A nanobody against a Legionella anti-anti-sigma factor

The target is an anti-anti-sigma factor from Legionella.

Target sequence: MNSSSFIPAEHLLFTTVEAERKRLLDYCCSSTGKLLTIDLNKVSQCDSAGLAFLIEFKRLARIYNKQGKIKGITNAIFALAEFCGVDQILVEEHQE

Starting nanobody, numbered sequentially along the chain: EVQLVESGGGLVQAGGSLRLSCVASGIGADLSAAAWYRQPPGNERDWVATILRDNTNYADSVKGRFTVSRDNAKNTLYLQMNSLEPEDTATYYCWDIRRDIWGQGTLVTVSS

Computed backbone of the complex, before any changes:
Amino acid sequence: MNSSSFIPAEHLLFTTVEAERKRLLDYCCSSTGKLLTIDLNKVSQCDSAGLAFLIEFKRLARIYNKQGKIKGITNAIFALAEFCGVDQILVEEHQE
Amino acid sequence: EVQLVESGGGLVQAGGSLRLSCVASGIGADLSAAAWYRQPPGNERDWVATILRDNTNYADSVKGRFTVSRDNAKNTLYLQMNSLEPEDTATYYCWDIRRDIWGQGTLVTVSS
């Protein structure tokens, strides 16, 4: 069976991301494949705490020697990432 | 090439305070997107705090006790640690998120 994607709650905000981080750690630790995927399709709001969460995902993927892929990055999320200077890390997939 | 050097670690009694520094040097050095992580003895490296431009975010375990700040003129990131507990004992690392570069770490030991 192919590994599932991590699907965050609708809001990746300061008030919600700590619970999401716990779920993310469980997902990253329990995954058996070489690919970890976050699917942002249902995410409607993201602030800087949400960006920090996505950055931590990328770090965890690297620590576990896996590819960390982020799908469904909206124009709003990408614009926030560009403003913060971290857009490249969110979309980069080299060194699988 | 950018290099990060942490400093300010040491032995401190529980309830005390300590300020860590992370100095970035080299061509193109800046800490516009940076983070603090810590590695307790015998454990994995854990997230402490992240700063993205002017926005800071903290792990629940340090919220209210630790403060991140940045001095852009000195290319230096700070971690002010107050009300320290023995559980804060760890090697603290600075991370330049954009360049994916880490410092060597600075050891903080909190005694009871």

The structures are computed, and every statement about binding is a prediction from a modeled interface rather than a measurement.

The first variant changes the binder's Asn55 to Ser, Tyr58 to Gln and Trp95 to His. Asn55 in CDR2 rests on the target's Ser48, Tyr58 grazes its Glu18, and Trp95 in CDR3 lies across its Ile55 and Arg59. The variant ranks far lower and cannot be placed reliably on the target. Shrinking the broad indole to a more polar imidazole is a plausible cause, though the three mutations cannot be separated. The starting sequence remains the working design.

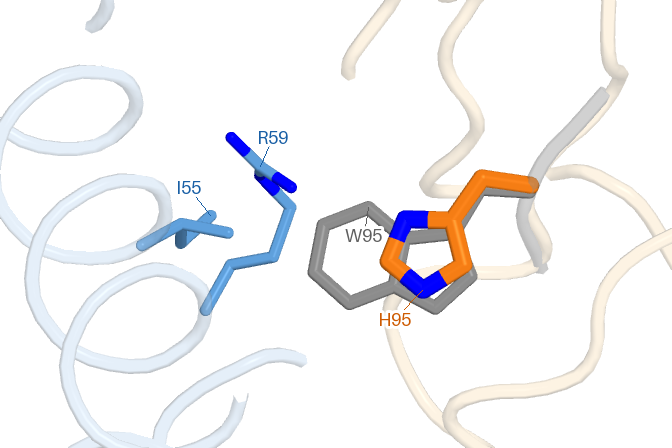
Trp95 to His, overlaid on the earlier pose, with the old side chain gray, the new one orange and the target's Ile55 and Arg59 blue. These views use one predicted model apiece and draw its polar contacts as dashes; some don't hold up in repeat predictions, and the text doesn't count them.

Next come Asn55 to Leu in CDR2, and Arg98 to Lys and Asp100 to Asn in CDR3. Asn55 touches the target's Ser48, Arg98 hydrogen-bonds to the backbone of its Gly85, and Asp100 forms a salt bridge with its Arg62. This combination is predicted to boost binding and becomes the working design. Leu55 stays on Ser48, Lys98 only brushes Gly85 and Ile89, and Asn100 rests against Arg62, while the binder's Asn57 gains contacts with Ser48 and Ala49. A better-seated CDR2 may outweigh the lost polar bonds, but no single mutation can take the credit.

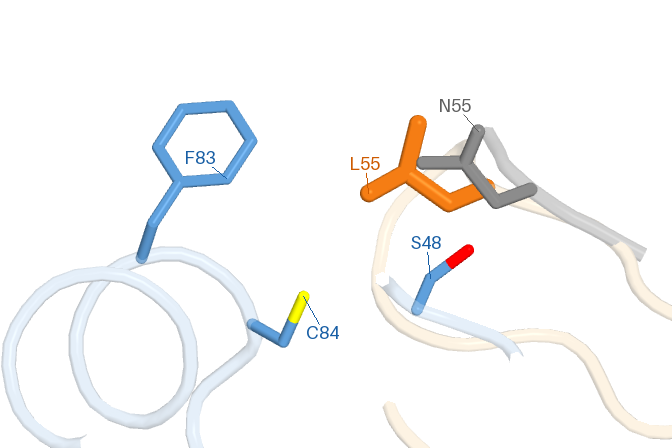
Asn55 to Leu, with the target's Ser48, Phe83 and Cys84.

Asn57 to Tyr replaces a CDR2 amide that hydrogen-bonds to the target's Ser48 side chain and to the backbone of Ser48 and Ala49. The mutation is expected to reduce affinity sharply and is dropped. Tyrosine keeps the side-chain bond and the packing on both residues but loses the backbone bonds. In this setting, the ring apparently finds too little new surface to make up for them.

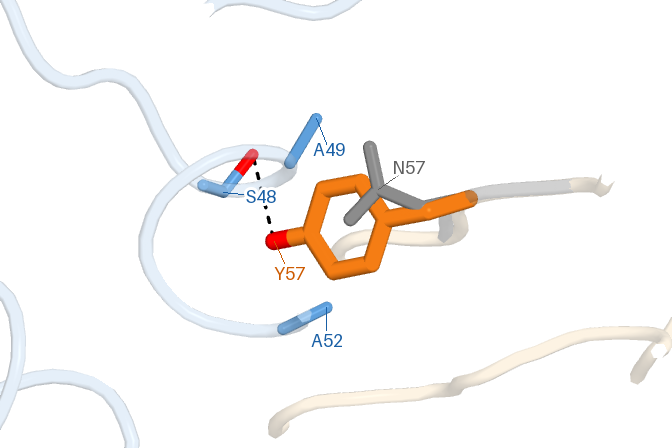
Asn57 to Tyr, with the target's Ser48, Ala49 and Ala52.

In CDR3, a variant combines Ile97 to Lys, Lys98 to Thr and Asn100 to Tyr. Ile97 sits on the target's Ile55, Lys98 skims Gly85 and Ile89, and Asn100 leans on Arg62. By the score it is far inferior, with no dependable binding arrangement. Putting a charge where two isoleucines meet would be costly, although the other mutations may contribute.

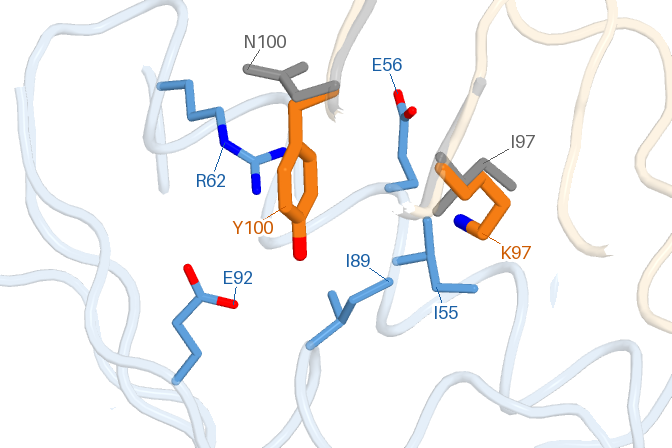
Asn100 to Tyr and Ile97 to Lys, overlaid on the earlier pose, with the target's Ile55, Glu56, Arg62, Ile89 and Glu92.

Lys98 to Arg restores the original residue where lysine makes only glancing contact with the target's Gly85 and Ile89. The ranking is essentially unchanged, and lysine stays. Arginine touches the same residues just as lightly, which suggests that the earlier gain came from Leu55, Asn100 or both.

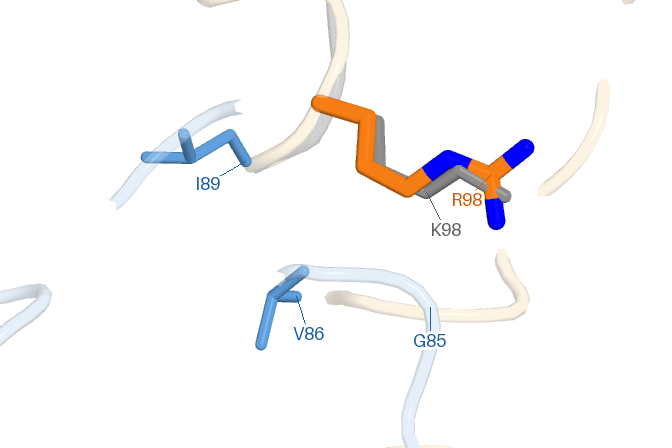
Lys98 to Arg, with the target's Gly85, Val86 and Ile89.

Ala33 to Val in CDR1 is tried with Arg53 to Tyr and Ala59 to Lys in CDR2. The alanines graze the target's Val86 and Glu18, respectively, while Arg53 lies on Phe83 and hydrogen-bonds to its backbone. The set is predicted to destabilize the complex severely. The nanobody binds in a different pose, with Tyr53 on the target's Glu56 and Arg59, Val33 just reaching Ala52, and Lys59 lacking a consistent partner. Losing the arginine's hold on Phe83 may contribute to the shift.

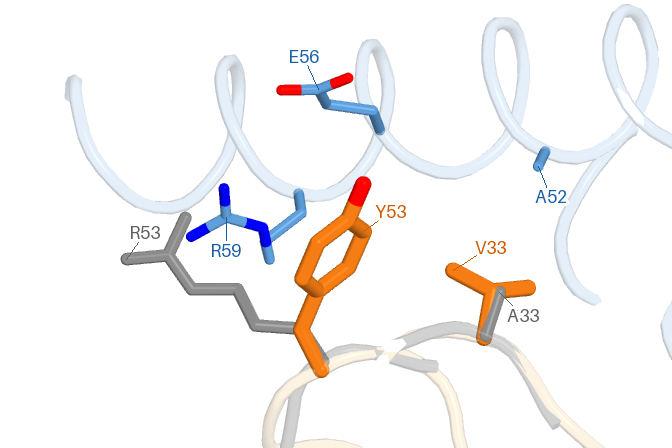
Arg53 to Tyr and Ala33 to Val, with the old binder overlaid on the new pose, beside the target's Ala52, Glu56 and Arg59.

Another variant brings together Leu52 to Ile, Asn57 to Ile and Ile97 to Met. The binder's Leu52 nestles among the target's Leu51, Ile55 and Cys84, Asn57 bonds to Ser48 and Ala49, and Ile97 meets Ile55. It ranks far below the working design, and its placement is uncertain. Ile57 cannot make the amide's hydrogen bonds, and two hydrophobic contacts change shape at once, so several causes are possible.

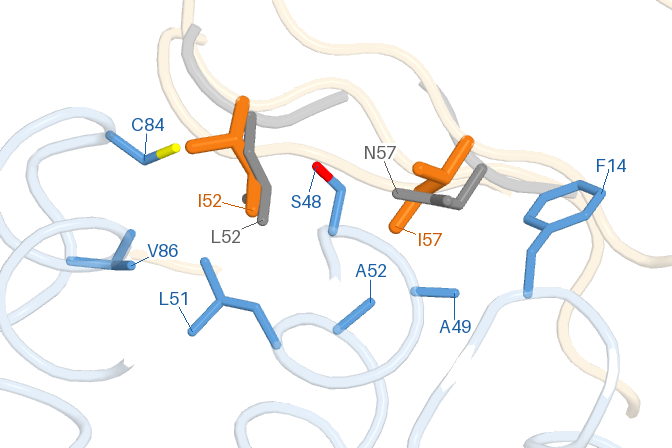
Leu52 to Ile and Asn57 to Ile, with target residues including Ser48, Ala49, Leu51 and Cys84.

Asp54 to Ser alters a CDR2 residue that has no persistent contact with the target. The mutation is predicted to diminish binding and is not kept. Serine makes no lasting contact either, so the contacts do not explain the loss. An effect on loop shape or overall charge is conceivable.

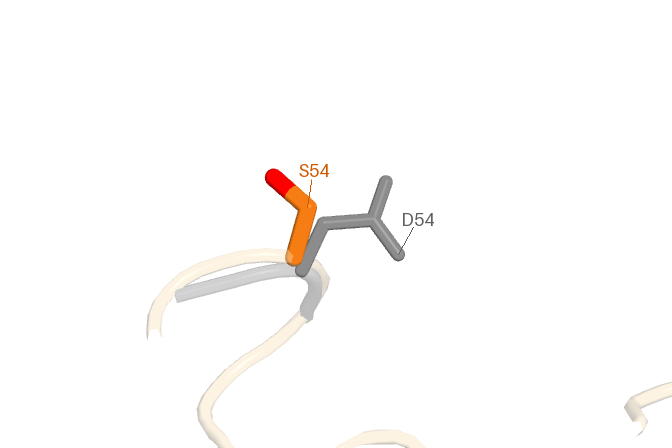
Asp54 to Ser, with no target residue near enough to be drawn.

Leu52 to Ile is then combined with Ala59 to Gly and Asn100 to Tyr. The old residues contact, in turn, the target's Leu51, Ile55 and Cys84 cluster, the edge of Glu18, and Arg62. Predicted affinity falls steeply, and no trustworthy pose emerges. Ile52 and Tyr100 have each appeared in another poorly ranked variant, and glycine could loosen the backbone, so the cause remains open.

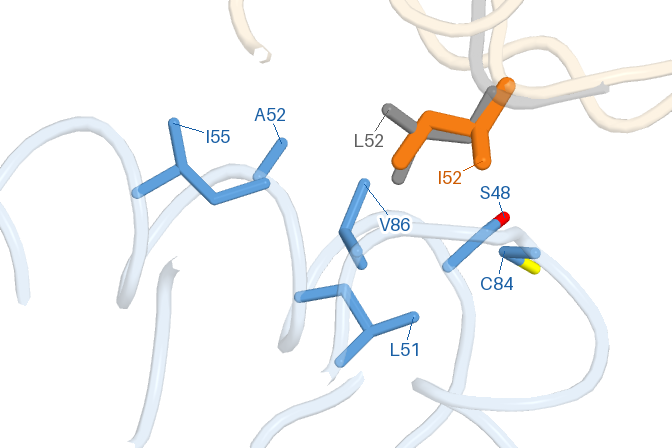
Leu52 to Ile, with target residues including Leu51, Ile55 and Cys84.

At the start of CDR2, Thr50 to Phe enlarges a residue that touches only the target's Ala52. This is predicted to stabilize the complex, and Phe50 joins the working design. The ring covers both Ala52 and Ile55 of the target. In the binder's framework, Trp47 now also meets Ala52, and Asp46 forms a salt bridge with the target's Arg21, though it also comes near the like-charged Glu56. The small alanine probably leaves room over the helix that phenylalanine fills better than threonine.

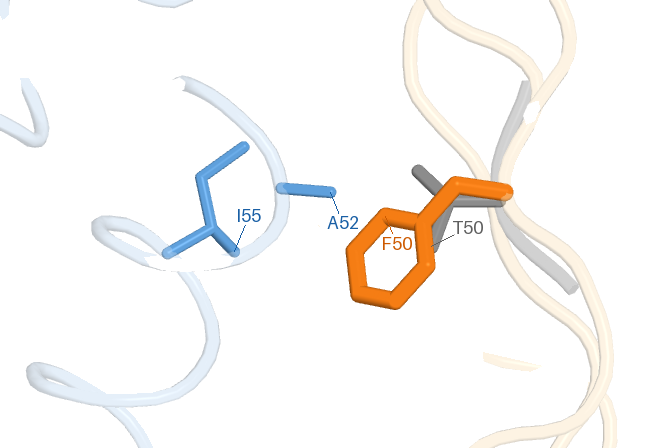
Thr50 to Phe, with the target's Ala52 and Ile55.

With Phe50 in place, Lys98 to Arg is tried again, the lysine still skimming the target's Gly85 and Ile89. The two designs rank about level, so lysine is retained. Arginine does hydrogen-bond to the Gly85 backbone this time, but such a bond at the rim may be worth little more than one to water.

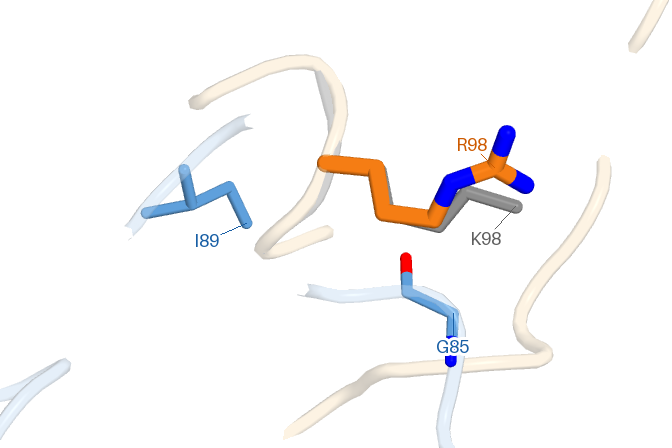
Lys98 to Arg, with the target's Gly85 and Ile89.

The next variant carries Leu52 to Ile, Leu55 to Ile and Asn100 to His. Leu52 contacts the target's Leu51, Ile55 and Cys84, Leu55 its Ser48, and Asn100 its Arg62. The result is much inferior by the score. His100 adds hydrogen bonds to the target's Arg62 and Glu92, and the new isoleucine at 55 stays on Ser48. However, Ile52 keeps only Cys84, and the binder's Asn57 loses part of its hold on Ser48. The losses in CDR2 seem to outweigh the new bonds.

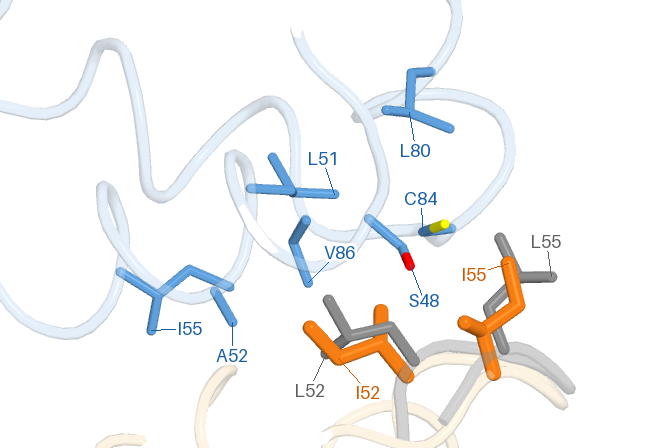
Leu52 to Ile and Leu55 to Ile, with target residues including Ser48, Leu51, Ile55 and Cys84.

Leu52 to Ile on its own changes just the branching of the side chain that meets the target's Leu51, Ile55 and Cys84. It is expected to reduce affinity greatly. Again only the Cys84 contact survives, and the binder's Arg45 loses a backbone hydrogen bond to the target's Arg59. Leucine branches farther from the backbone, which likely lets it reach across the patch. This mutation could by itself account for the poor ranking of the earlier variants that contain it.

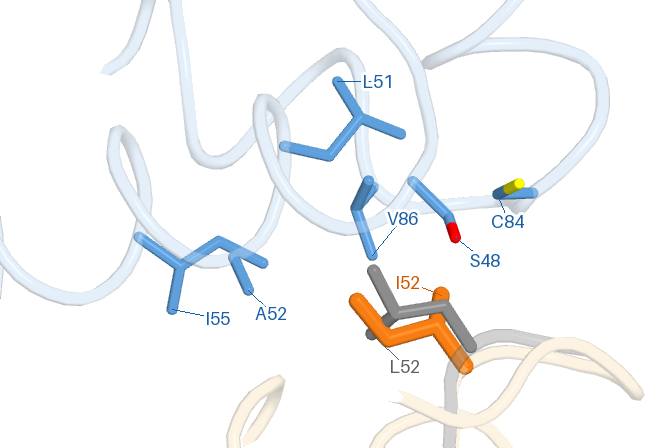
Leu52 to Ile, with target residues including Leu51, Ala52, Ile55 and Cys84.

Ile97 to Val trims one carbon from the CDR3 residue lying on the target's Ile55. Predicted binding hardly moves, and isoleucine stays. Valine preserves the contact, so the extra carbon appears dispensable.

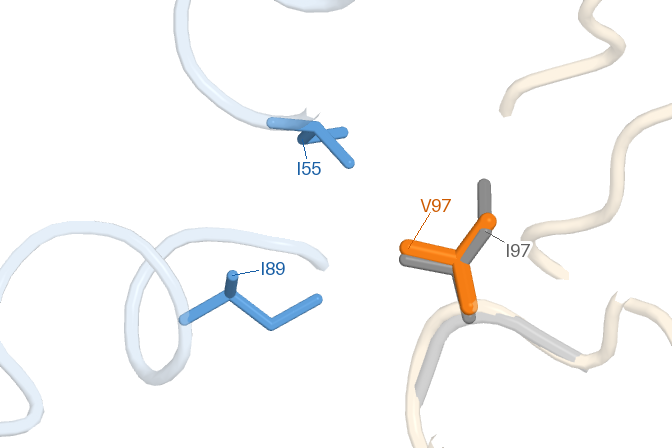
Ile97 to Val, with the target's Ile55 and Ile89.

Leu52 to Thr, Asn57 to Tyr and Lys98 to Arg are made together. Leu52 spans the target's Leu51, Ile55 and Cys84, Asn57 bonds to Ser48 and Ala49, and Lys98 brushes Gly85 and Ile89. The variant ranks lower and is set aside. Thr52 holds only Cys84, and Arg98 remains peripheral. Tyr57 now lies against the target's Val17, Ala49 and Ala52 and hydrogen-bonds to Glu18. Threonine branches close to the backbone like isoleucine and loses the same contacts, making it the likeliest liability.

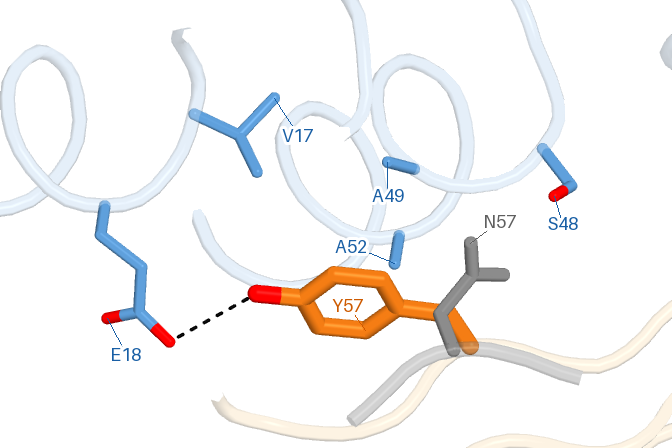
Asn57 to Tyr, with the target's Val17, Glu18, Ser48, Ala49 and Ala52.

Phe50 to Lys puts a flexible, charged chain in place of the ring covering the target's Ala52 and Ile55. It is predicted to diminish binding drastically, leaving no well-defined complex. This nonpolar surface probably offers nothing to compensate for burying an ammonium group.

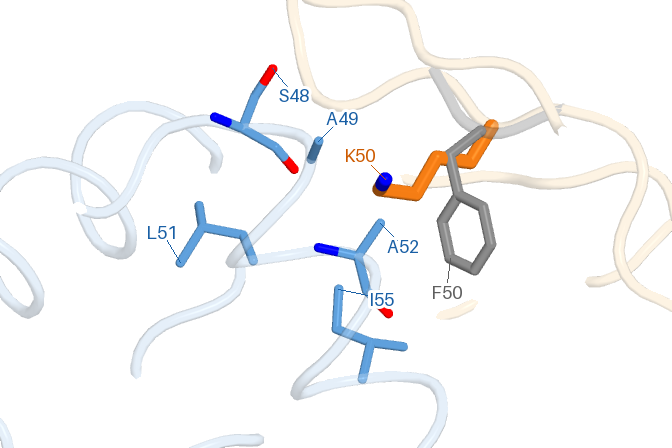
Phe50 to Lys, overlaid on the earlier pose, with target residues including Leu51, Ala52 and Ile55.

Ala33 to Val returns alongside Arg53 to Lys and Asn100 to Thr. Ala33 now grazes the target's Cys84 and Val86, Arg53 grips Phe83, and Asn100 touches Arg62. The variant is inferior by the score. Val33 settles on the target's Gly85 and Val86 and Thr100 stays on Arg62, but Lys53 trades Phe83 and its backbone bond for Cys84, and the binder's Leu52 slips off Leu51. Either the missing arginine or crowding by valine could be responsible.

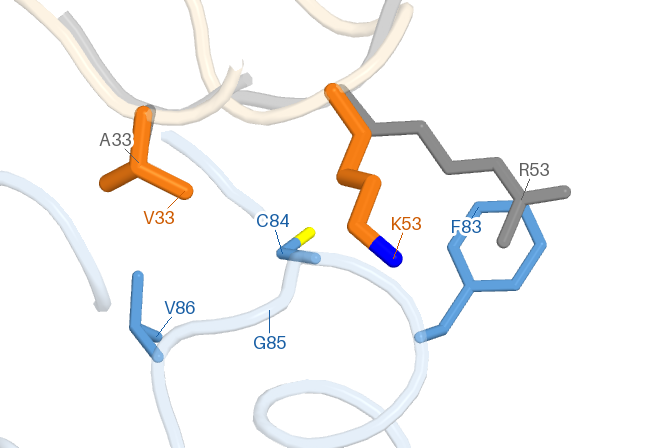
Arg53 to Lys and Ala33 to Val, with the target's Phe83, Cys84, Gly85 and Val86.

A further variant makes Phe50 to Thr, Asn57 to Asp and Lys98 to Arg. Phe50 covers the target's Ala52 and Ile55, Asn57 bonds to Ser48 and Ala49, and Lys98 sits lightly by Gly85 and Ile89. A large drop in affinity is predicted. Thr50 no longer reaches Ile55, the framework contacts that arrived with phenylalanine disappear, and Asp57 loses the bond to the Ser48 backbone. Since Arg98 has been neutral and again makes little contact, the cost probably comes from removing the ring, perhaps compounded by the new carboxylate.

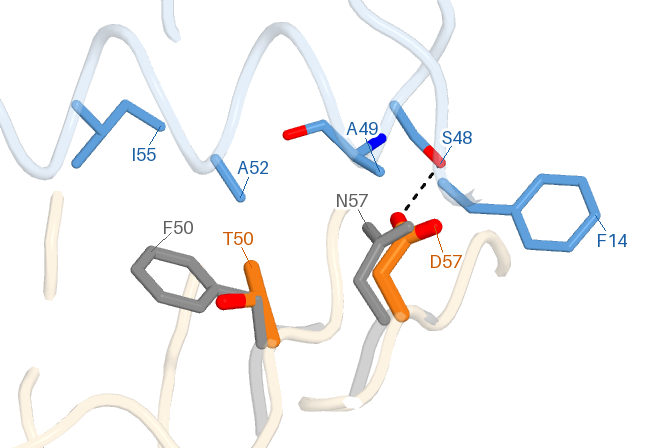
Asn57 to Asp and Phe50 to Thr, with the target's Phe14, Ser48, Ala49, Ala52 and Ile55.

Asn57 to Tyr is now made alone in the Phe50 working design, again replacing the amide bonded to the target's Ser48 and Ala49. It is expected to enhance affinity and is carried forward. The ring lies against the target's Phe14, Val17, Ala49 and Ala52 and hydrogen-bonds to Glu18. The binder's Trp47 also engages Glu18, its Leu55 reaches Cys84, and its Asp46 is no longer close to the like-charged Glu56.

This same mutation ranked far lower with Thr50, and position 50 is the only difference between the two backgrounds. Phe50 plausibly seats the nanobody so that tyrosine can reach a broader surface, repaying the lost backbone bonds. The result also supports blaming Thr52 in the variant that paired it with Tyr57.

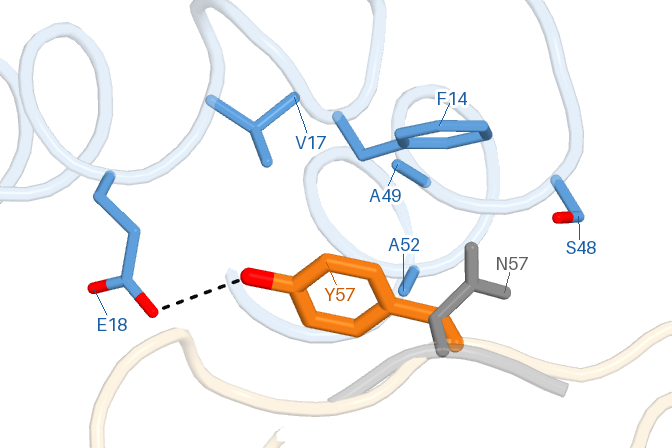
Asn57 to Tyr, with the target's Phe14, Val17, Glu18, Ser48, Ala49 and Ala52.

That variant is the best design overall, ranking far above the start with a confidently predicted interface. It carries Thr50 to Phe, Asn55 to Leu, Asn57 to Tyr, Arg98 to Lys and Asp100 to Asn.

Final sequence: EVQLVESGGGLVQAGGSLRLSCVASGIGADLSAAAWYRQPPGNERDWVAFILRDLTYYADSVKGRFTVSRDNAKNTLYLQMNSLEPEDTATYYCWDIKRNIWGQGTLVTVSS

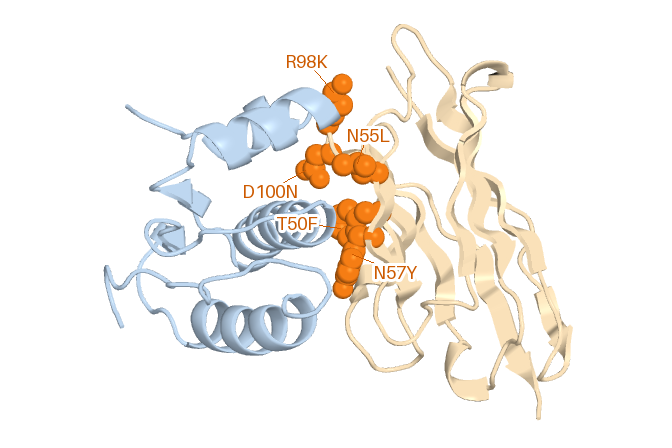
The whole final complex, with the target pale blue, the binder pale orange and the side chains that differ from the start as orange spheres.

For this target, the predictions favor well-fitted nonpolar cover over the helix bearing Leu51, Ala52 and Ile55. In the binder, that means phenylalanine at 50, leucine specifically at 52, and, once Phe50 is present, tyrosine at 57 reaching toward the target's Phe14, Val17 and Glu18. Leu55 and Asn100 are favored as a pair, with their separate shares unresolved. Position 97 accepts isoleucine or valine, and 98 takes lysine or arginine equally well.

The binder's Asp54 is worth keeping despite its lack of contacts. So, less certainly, are Arg53 on the target's Phe83 and Trp95 on its Ile55 and Arg59, both changed only alongside other residues. The framework's Tyr37, Arg45, Asp46, Trp47, Asp60 and Trp102 also make contacts but are untested. The predictions argue against isoleucine and probably threonine at 52, lysine at 50 and possibly 97, and tyrosine at 57 beside Thr50. Across these variants, fit to the hydrophobic surface appears to count for more than extra hydrogen bonds at its edge.